Q: What are the starting sequences?

A: The target is a DUF2917 domain-containing protein from Bdellovibrio, possibly just one domain of it: MRKTDHFQLLKGEIYTQSKQDVGITCLTGNLWITQPGVGEDIVLSPGQYYWAEKSHGKLVLQALCDSSLQVSGCKAPGANYQMCTVISSRSGTA

The binder is a nanobody, numbered sequentially along its chain: EVQLVESGGGVVQPGGSLRLSCVASRITIENDFMAWYRQTPGNQRDWLATITYDGETYYADSVKGRFTVSRDNAKNTVYLQMNSLRPEDTALYYCRDNENGYWGQGTLVTVSS

Structure prediction before any mutation:
């Protein structure tokens, strides 16, 4: 299954993930990230990356202002590689 | 071609209710986040509500308690039930598939006495 390379979230908008590990790269705006198993909240600024492990509980991500982000199945910052999609179901070379 | 088609808009009195529908074609939405937005002329779009692939719901403060988002995956459809409508809810209402980035064309809701 191929995910969109870039998400847009408007101010206040929520995204969650509980099915799989995912990487989050903030492209514009600011993103507030929480997971129950992580002892502190994380705020991503543009260019910053967070790897959310499913084992740490439900990922909850909220846009603090109009934001854009990349969501990836790979444990590497900025990775939009075909190898990532094996975990997420679908190649990026469609 | 992938399409999201909103319907159910119309003219309603203050305090009234409407149910909007968003039917997807050429994509299956059951594993996607779906969201509702609205826009008035000359203003930016406002996020209203999100329903996750596993059925959890989130709402902007302006509509909490009045609007309910739901989904029927067998019909490839998302709904927005709008209760206790106010004149300030008058807007063009859009749905969006957040996983694929597609927007609908919008359905107009007018709340007037």
């Amino acid at each position: 299954m191929r995910k969109t390379d870039h998400f847009q979230l408007l101010k206040g908008e929520i995204y969650t993930q509980s099915k799989q590990d995912v990487g989050i790269t903030c492209l514009t705006g600011n993103l507030w990230i929480t997971q129950p198993g992580v002892g502190e909240d994380i705020v991503l600024s543009p260019g910053q990356y967070y790897w959310a492990e499913k084992s740490h509980g439900k990922l909850v991500l909220q846009a603090l202002c109009d934001s854009s982000l990349q969501v990836s199945g790979c444990k590497a910052p900025g990775a939009n590689y075909q190898m990532c999609t094996v975990i997420s179901s679908r190649s990026g070379t469609a | 071609e992938v399409q999201l088609v909103e319907s159910g808009g119309g003219v309603v009195q203050p305090g009234g209710s409407l149910r909007l529908s968003c039917v997807a074609s050429r994509i299956t939405i059951e594993n996607d986040f779906m969201a509702w937005y609205r826009q008035t002329p000359g203003n930016q779009r406002d996020w209203l509500a999100t329903i996750t692939y596993d059925g959890e719901t989130y709402y902007a403060d302006s509509v909490k308690g009045r609007f309910t988002v739901s989904r029927d995956n067998a019909k490839n459809t998302v709904y927005l039930q709008m209760n206790s409508l106010r004149p300030e809810d008058t807007a063009l209402y859009y749905c969006r598939d957040n996983e694929n980035g597609y927007w609908g064309q919008g359905t107009l809701v007018t709340v007037s006495s």

Q: Where does it sit?

A: It lies against the target's strands at Phe7 to Leu9 and Gly12 to Gln17, plus nearby loops. Framework residues Tyr37 and Trp47 meet the region around target Glu13, and all three CDR loops contribute. All structures and outcomes here are computed, with each replacement judged from a predicted interface and nothing measured.

Q: The first round changes the binder by Tyr58Phe + Glu99Phe. What happens?

A: In CDR2, Tyr58 rests against target Ile14 and Thr16, while in CDR3 the backbone of Glu99 hydrogen-bonds to target Thr4. The pair ranks far worse than the start, with no dependable binding arrangement predicted. A hydroxyl and a charge vanish together, so this round cannot separate their effects.

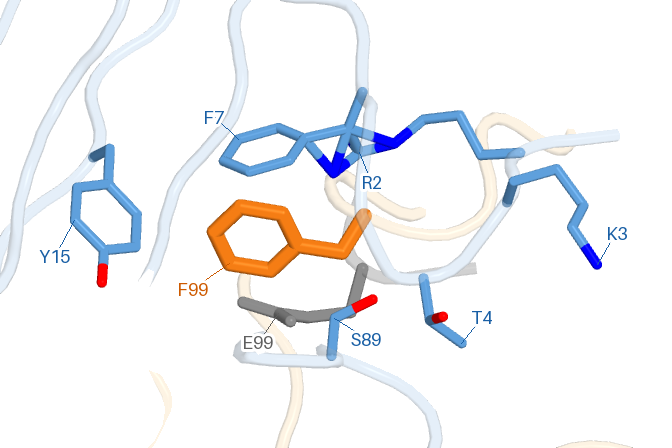
Glu99Phe near target Lys3, Thr4 and Phe7, with the old side chain gray, the new one orange and target residues blue. Only one of the repeated predictions is pictured each time, with dashes for its possible hydrogen bonds; some don't hold up in repeat predictions, and the text doesn't count them.

Q: What about Tyr58Lys?

A: This swaps the ring lying on target Ile14 and Thr16 for a flexible, positive chain. It ranks far worse, and its placement is uncertain. Lysine probably covers that surface poorly and may be repelled by the target's own Lys58.

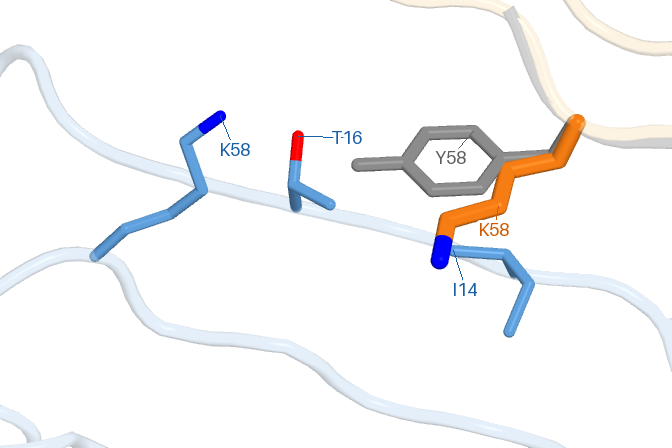
Tyr58Lys, laid onto the earlier design's pose, with target Ile14, Thr16 and Lys58.

Q: And Asp54Ser?

A: Asp54, in CDR2, has no consistent partner on the target. The variant ranks far worse and does not dock convincingly. The contacts don't explain this, though the aspartate might support the loop's shape or supply useful negative charge.

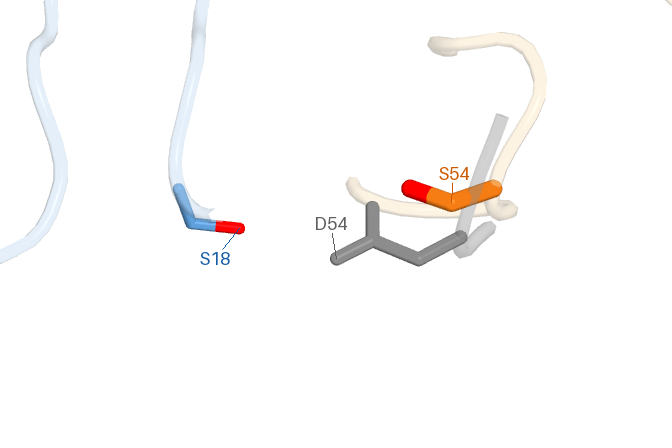
Asp54Ser near target Ser18.

Q: How does Glu99Tyr + Gly101Glu fare?

A: Glu99 has its backbone bond to target Thr4, and Gly101, also in CDR3, makes no lasting contact. Together the replacements rank far worse, leaving the complex ill-defined. Moving the charge or losing glycine's flexibility could be responsible.

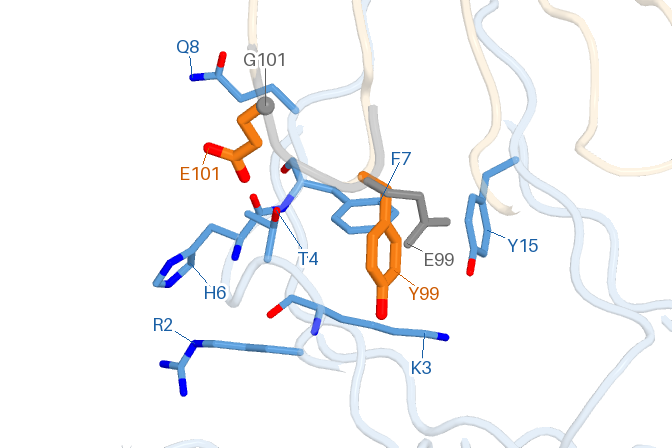
Glu99Tyr + Gly101Glu, laid onto the earlier design's pose, near target Lys3, Thr4, Phe7 and Gln8.

Q: What does Arg96Tyr do?

A: Arg96, in CDR3, hydrogen-bonds to the backbone of target Gln8. With tyrosine the design ranks far worse, and no reliable arrangement emerges. A rigid ring probably cannot reproduce arginine's reach and bonding geometry.

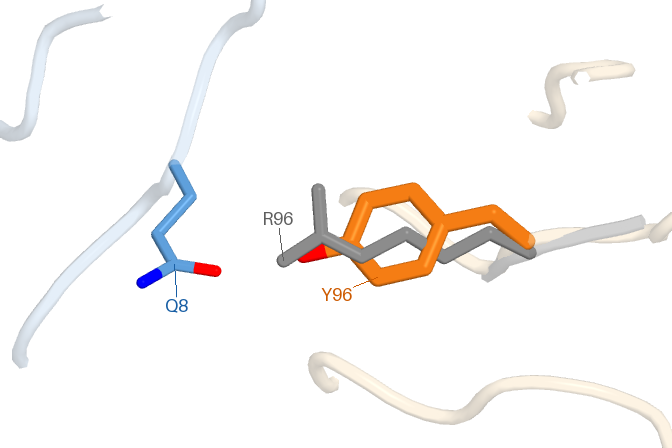
Arg96Tyr, laid onto the earlier design's pose, beside target Gln8.

Q: And Tyr58Phe by itself?

A: The ring that meets target Ile14 and Thr16 stays, minus its hydroxyl. This ranks far worse, with the docking in doubt. The hydroxyl therefore seems to matter, although the starting contacts don't show why. This replacement alone could account for the first round's result.

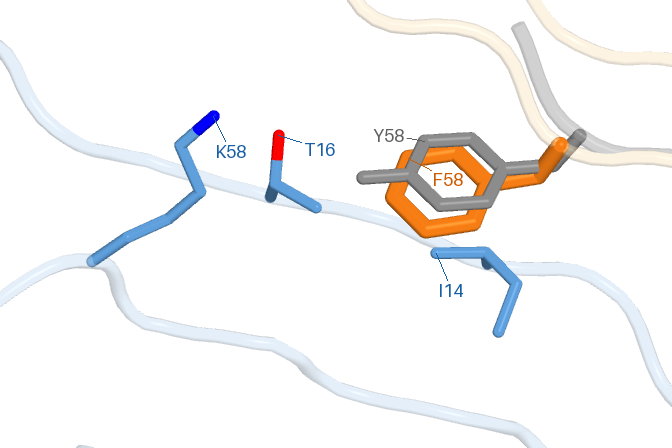
Tyr58Phe with target Ile14, Thr16 and Lys58.

Q: What comes of Phe33Tyr + Thr50Val?

A: Phe33, in CDR1, lies against target Tyr15 and Thr16, and Thr50, in CDR2, grazes target Glu13 and Ile14. The combination ranks far worse and has no trustworthy placement. Either the added hydroxyl at 33 or the lost one at 50 may be unwelcome.

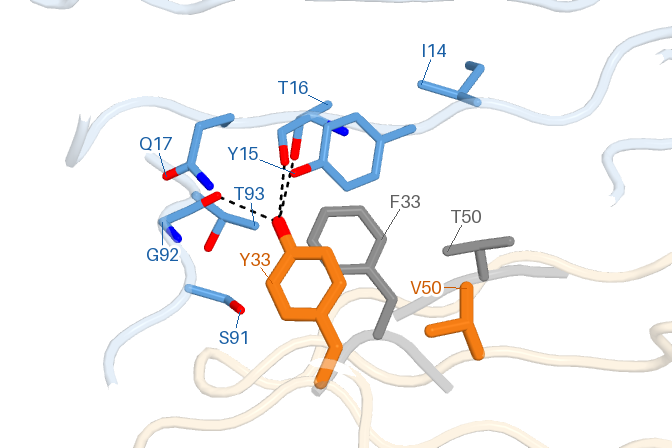
Phe33Tyr + Thr50Val near target Ile14, Tyr15 and Thr16.

Q: And Asp32Glu + Asn100Leu?

A: Asp32, in CDR1, has no regular target contact, and Asn100, in CDR3, only brushes target Thr4. This design ranks better and becomes the running best. Glu32 rests against target Arg90 and forms a salt bridge with it, while Leu100 lightly touches target Arg2. The binder's Glu99 also gains a salt bridge to target Lys3. Glutamate's longer reach is a plausible reason, but neither replacement can be credited separately.

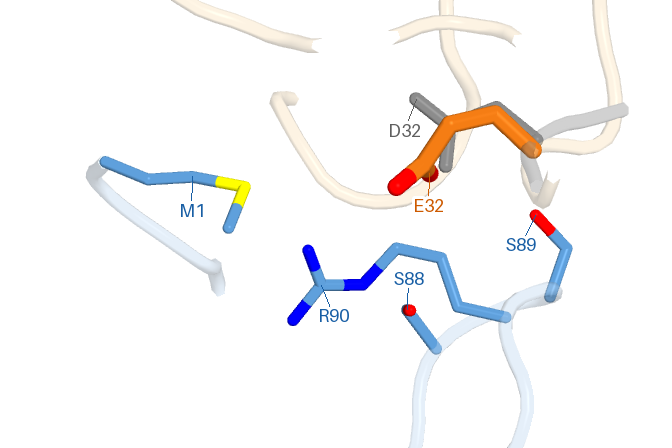
Asp32Glu near target Ser88, Ser89 and Arg90.

Q: On that new base, what about Phe33Trp + Tyr58Phe?

A: Phe33 covers target Tyr15 and Thr16, and Tyr58 covers target Ile14 and Thr16. The result ranks far worse than the running best, with no clear docking. Since Tyr58Phe was already costly alone, this says little about tryptophan.

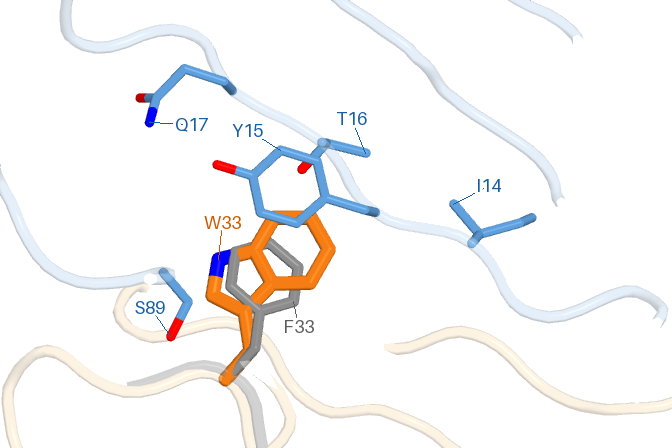
Phe33Trp, laid onto the earlier design's pose, with target Ile14, Tyr15 and Thr16.

Q: And Phe33Ser + Tyr102Arg?

A: Phe33 sits on target Tyr15 and Thr16, whereas Tyr102, in CDR3, has no stable target partner. The pair ranks far worse, and the prediction cannot place it reliably. Serine gives up most of the ring's surface, but the added positive charge could also be to blame.

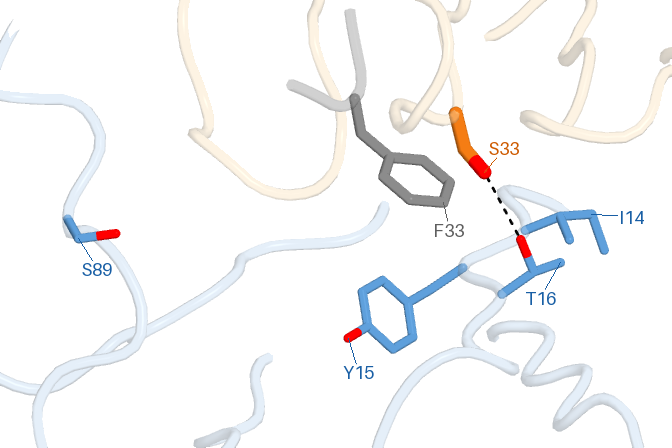
Phe33Ser with target Ile14, Tyr15 and Thr16.

Q: How about Asn98Tyr?

A: In the running best, Asn98 of CDR3 touches target Phe7 and hydrogen-bonds to target Glu13. Tyrosine ranks far worse, with an unresolved binding arrangement. The large ring may not fit between those residues.

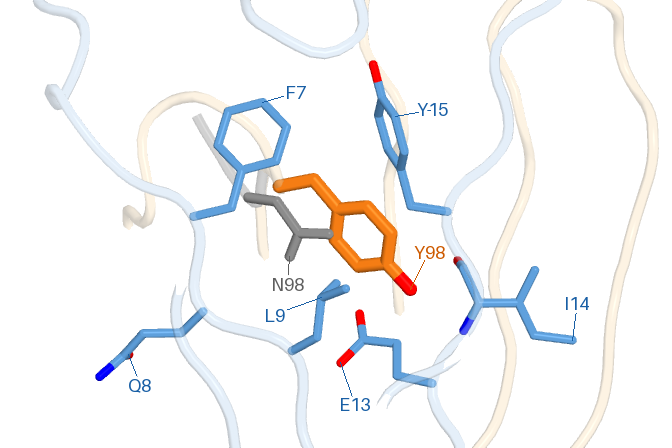
Asn98Tyr, laid onto the earlier design's pose, among target Phe7, Leu9, Glu13 and Tyr15.

Q: What happens with Thr52Ala?

A: Thr52, in CDR2, makes only glancing contact with target Thr16. Alanine ranks better and joins the running best. Its own contact stays just as faint, but the binder's Glu99 now leans on target Phe7, and its Tyr53 leaves target Lys19. The smaller side chain may let the nanobody settle differently, though the local contact doesn't explain the gain.

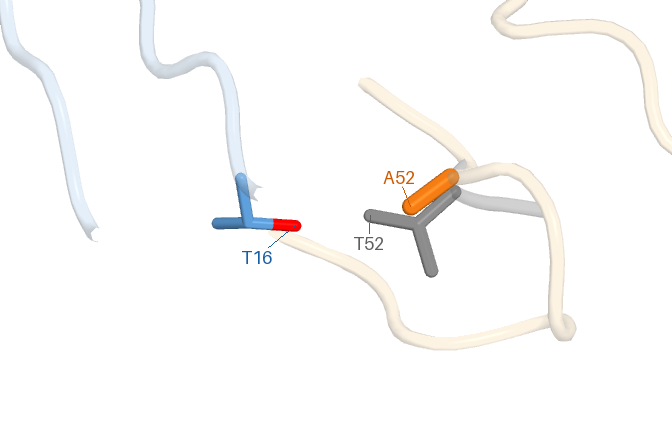
Thr52Ala beside target Thr16.

Q: And Asn31Leu + Phe33Tyr?

A: Asn31, in CDR1, skims target Lys3, and Phe33 rests on target Tyr15. This ranks far worse, without a credible docked position. Both designs carrying Phe33Tyr have dropped sharply, which casts suspicion on that hydroxyl, but each had another replacement too.

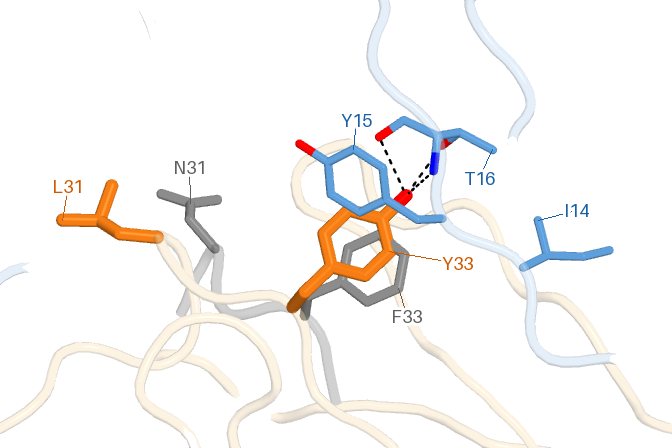
Asn31Leu + Phe33Tyr near target Ile14, Tyr15 and Thr16.

Q: What does Tyr58Leu + Glu99Tyr give?

A: By now Tyr58 hydrogen-bonds to target Lys58 as well as covering target Ile14 and Thr16. Glu99 pairs with target Lys3 and touches target Phe7. Replacing both ranks far worse and leaves the placement unsettled. Leucine cannot make the hydrogen bond, nor tyrosine the salt bridge, and either loss could matter. That bond to lysine also offers a possible reason for the earlier cost of Tyr58Phe.

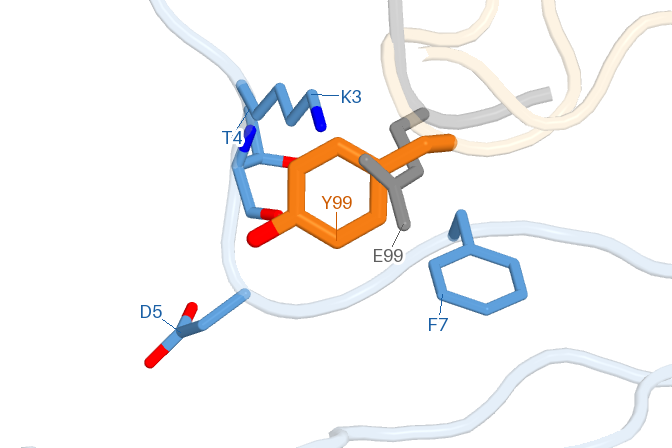
Glu99Tyr, laid onto the earlier design's pose, with target Lys3, Thr4 and Phe7.

Q: And Asn98Val?

A: Asn98 hydrogen-bonds to target Glu13 in the running best. Valine ranks better and is carried forward. It gives up that bond and nestles against target Phe7, while the binder's Leu100 settles onto target Arg2. Taken with the tyrosine result, this suggests that a compact nonpolar group suits the spot and the hydrogen bond is dispensable.

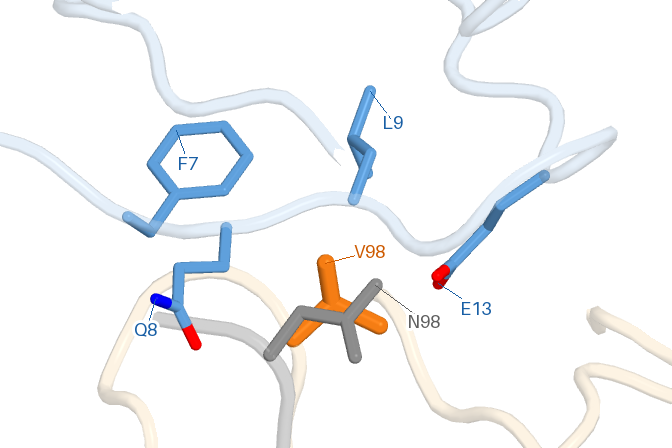
Asn98Val with target Phe7, Leu9 and Glu13.

Q: What about Phe33Val?

A: Phe33 spans target Tyr15 and Thr16. With valine the design ranks worse, so the running best stands. Val33 still reaches target Tyr15 but loses Thr16. Elsewhere, the binder's Tyr53 picks up target Ser89 and its Leu100 lets go of target Arg2. Valine probably preserves some nonpolar contact but is too short to cover the whole patch.

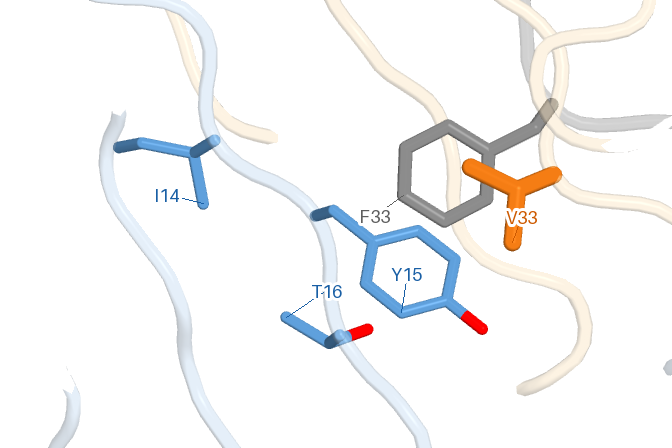
Phe33Val with target Ile14, Tyr15 and Thr16.

Q: Which design is best overall?

A: The one carrying Asp32Glu + Thr52Ala + Asn98Val + Asn100Leu ranks far better than the start, and its interface is confidently predicted: EVQLVESGGGVVQPGGSLRLSCVASRITIENEFMAWYRQTPGNQRDWLATIAYDGETYYADSVKGRFTVSRDNAKNTVYLQMNSLRPEDTALYYCRDVELGYWGQGTLVTVSS

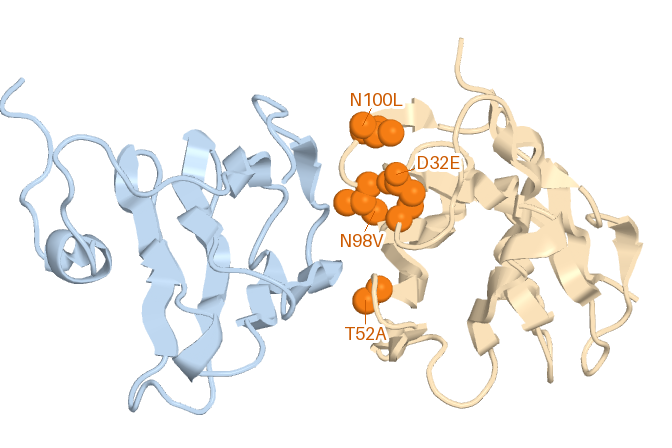
The whole final complex, with the target pale blue, the binder pale orange and the side chains that differ from the start as orange spheres.

Q: What does this target want from a binder?

A: The predictions favor aromatic cover over the strand from target Gly12 to Thr16. Binder Phe33 lies on target Tyr15 and Thr16, Trp47 on target Gly12 to Ile14, and Tyr37 on target Leu10 and Glu13, hydrogen-bonding to the latter. Position 58 favors tyrosine, whose ring covers target Ile14 and Thr16 while its hydroxyl can reach target Lys58.

Around this core, they favor complementary charges. In the final model, binder Asp54 and Glu56 pair with target Lys58, and Glu99 pairs with target Arg2 while hydrogen-bonding to target Tyr15. Binder Arg96 bonds to target Glu13 and the backbone of target Gln8.

Small side chains suit binder positions 52 and 98, with alanine near target Thr16 and valine against target Phe7. Glu32 and Leu100 are supported only as a pair. Leu100 ends up against target Arg2, but the Glu32 salt bridge is not among the final contacts.

The predictions disfavor phenylalanine or lysine at 58, serine at 54, tyrosine at 96 or 98, and valine at 33. Other replacements at 33 and aromatic rings at 99 appear only in poorly ranked combinations, so their individual effects remain uncertain.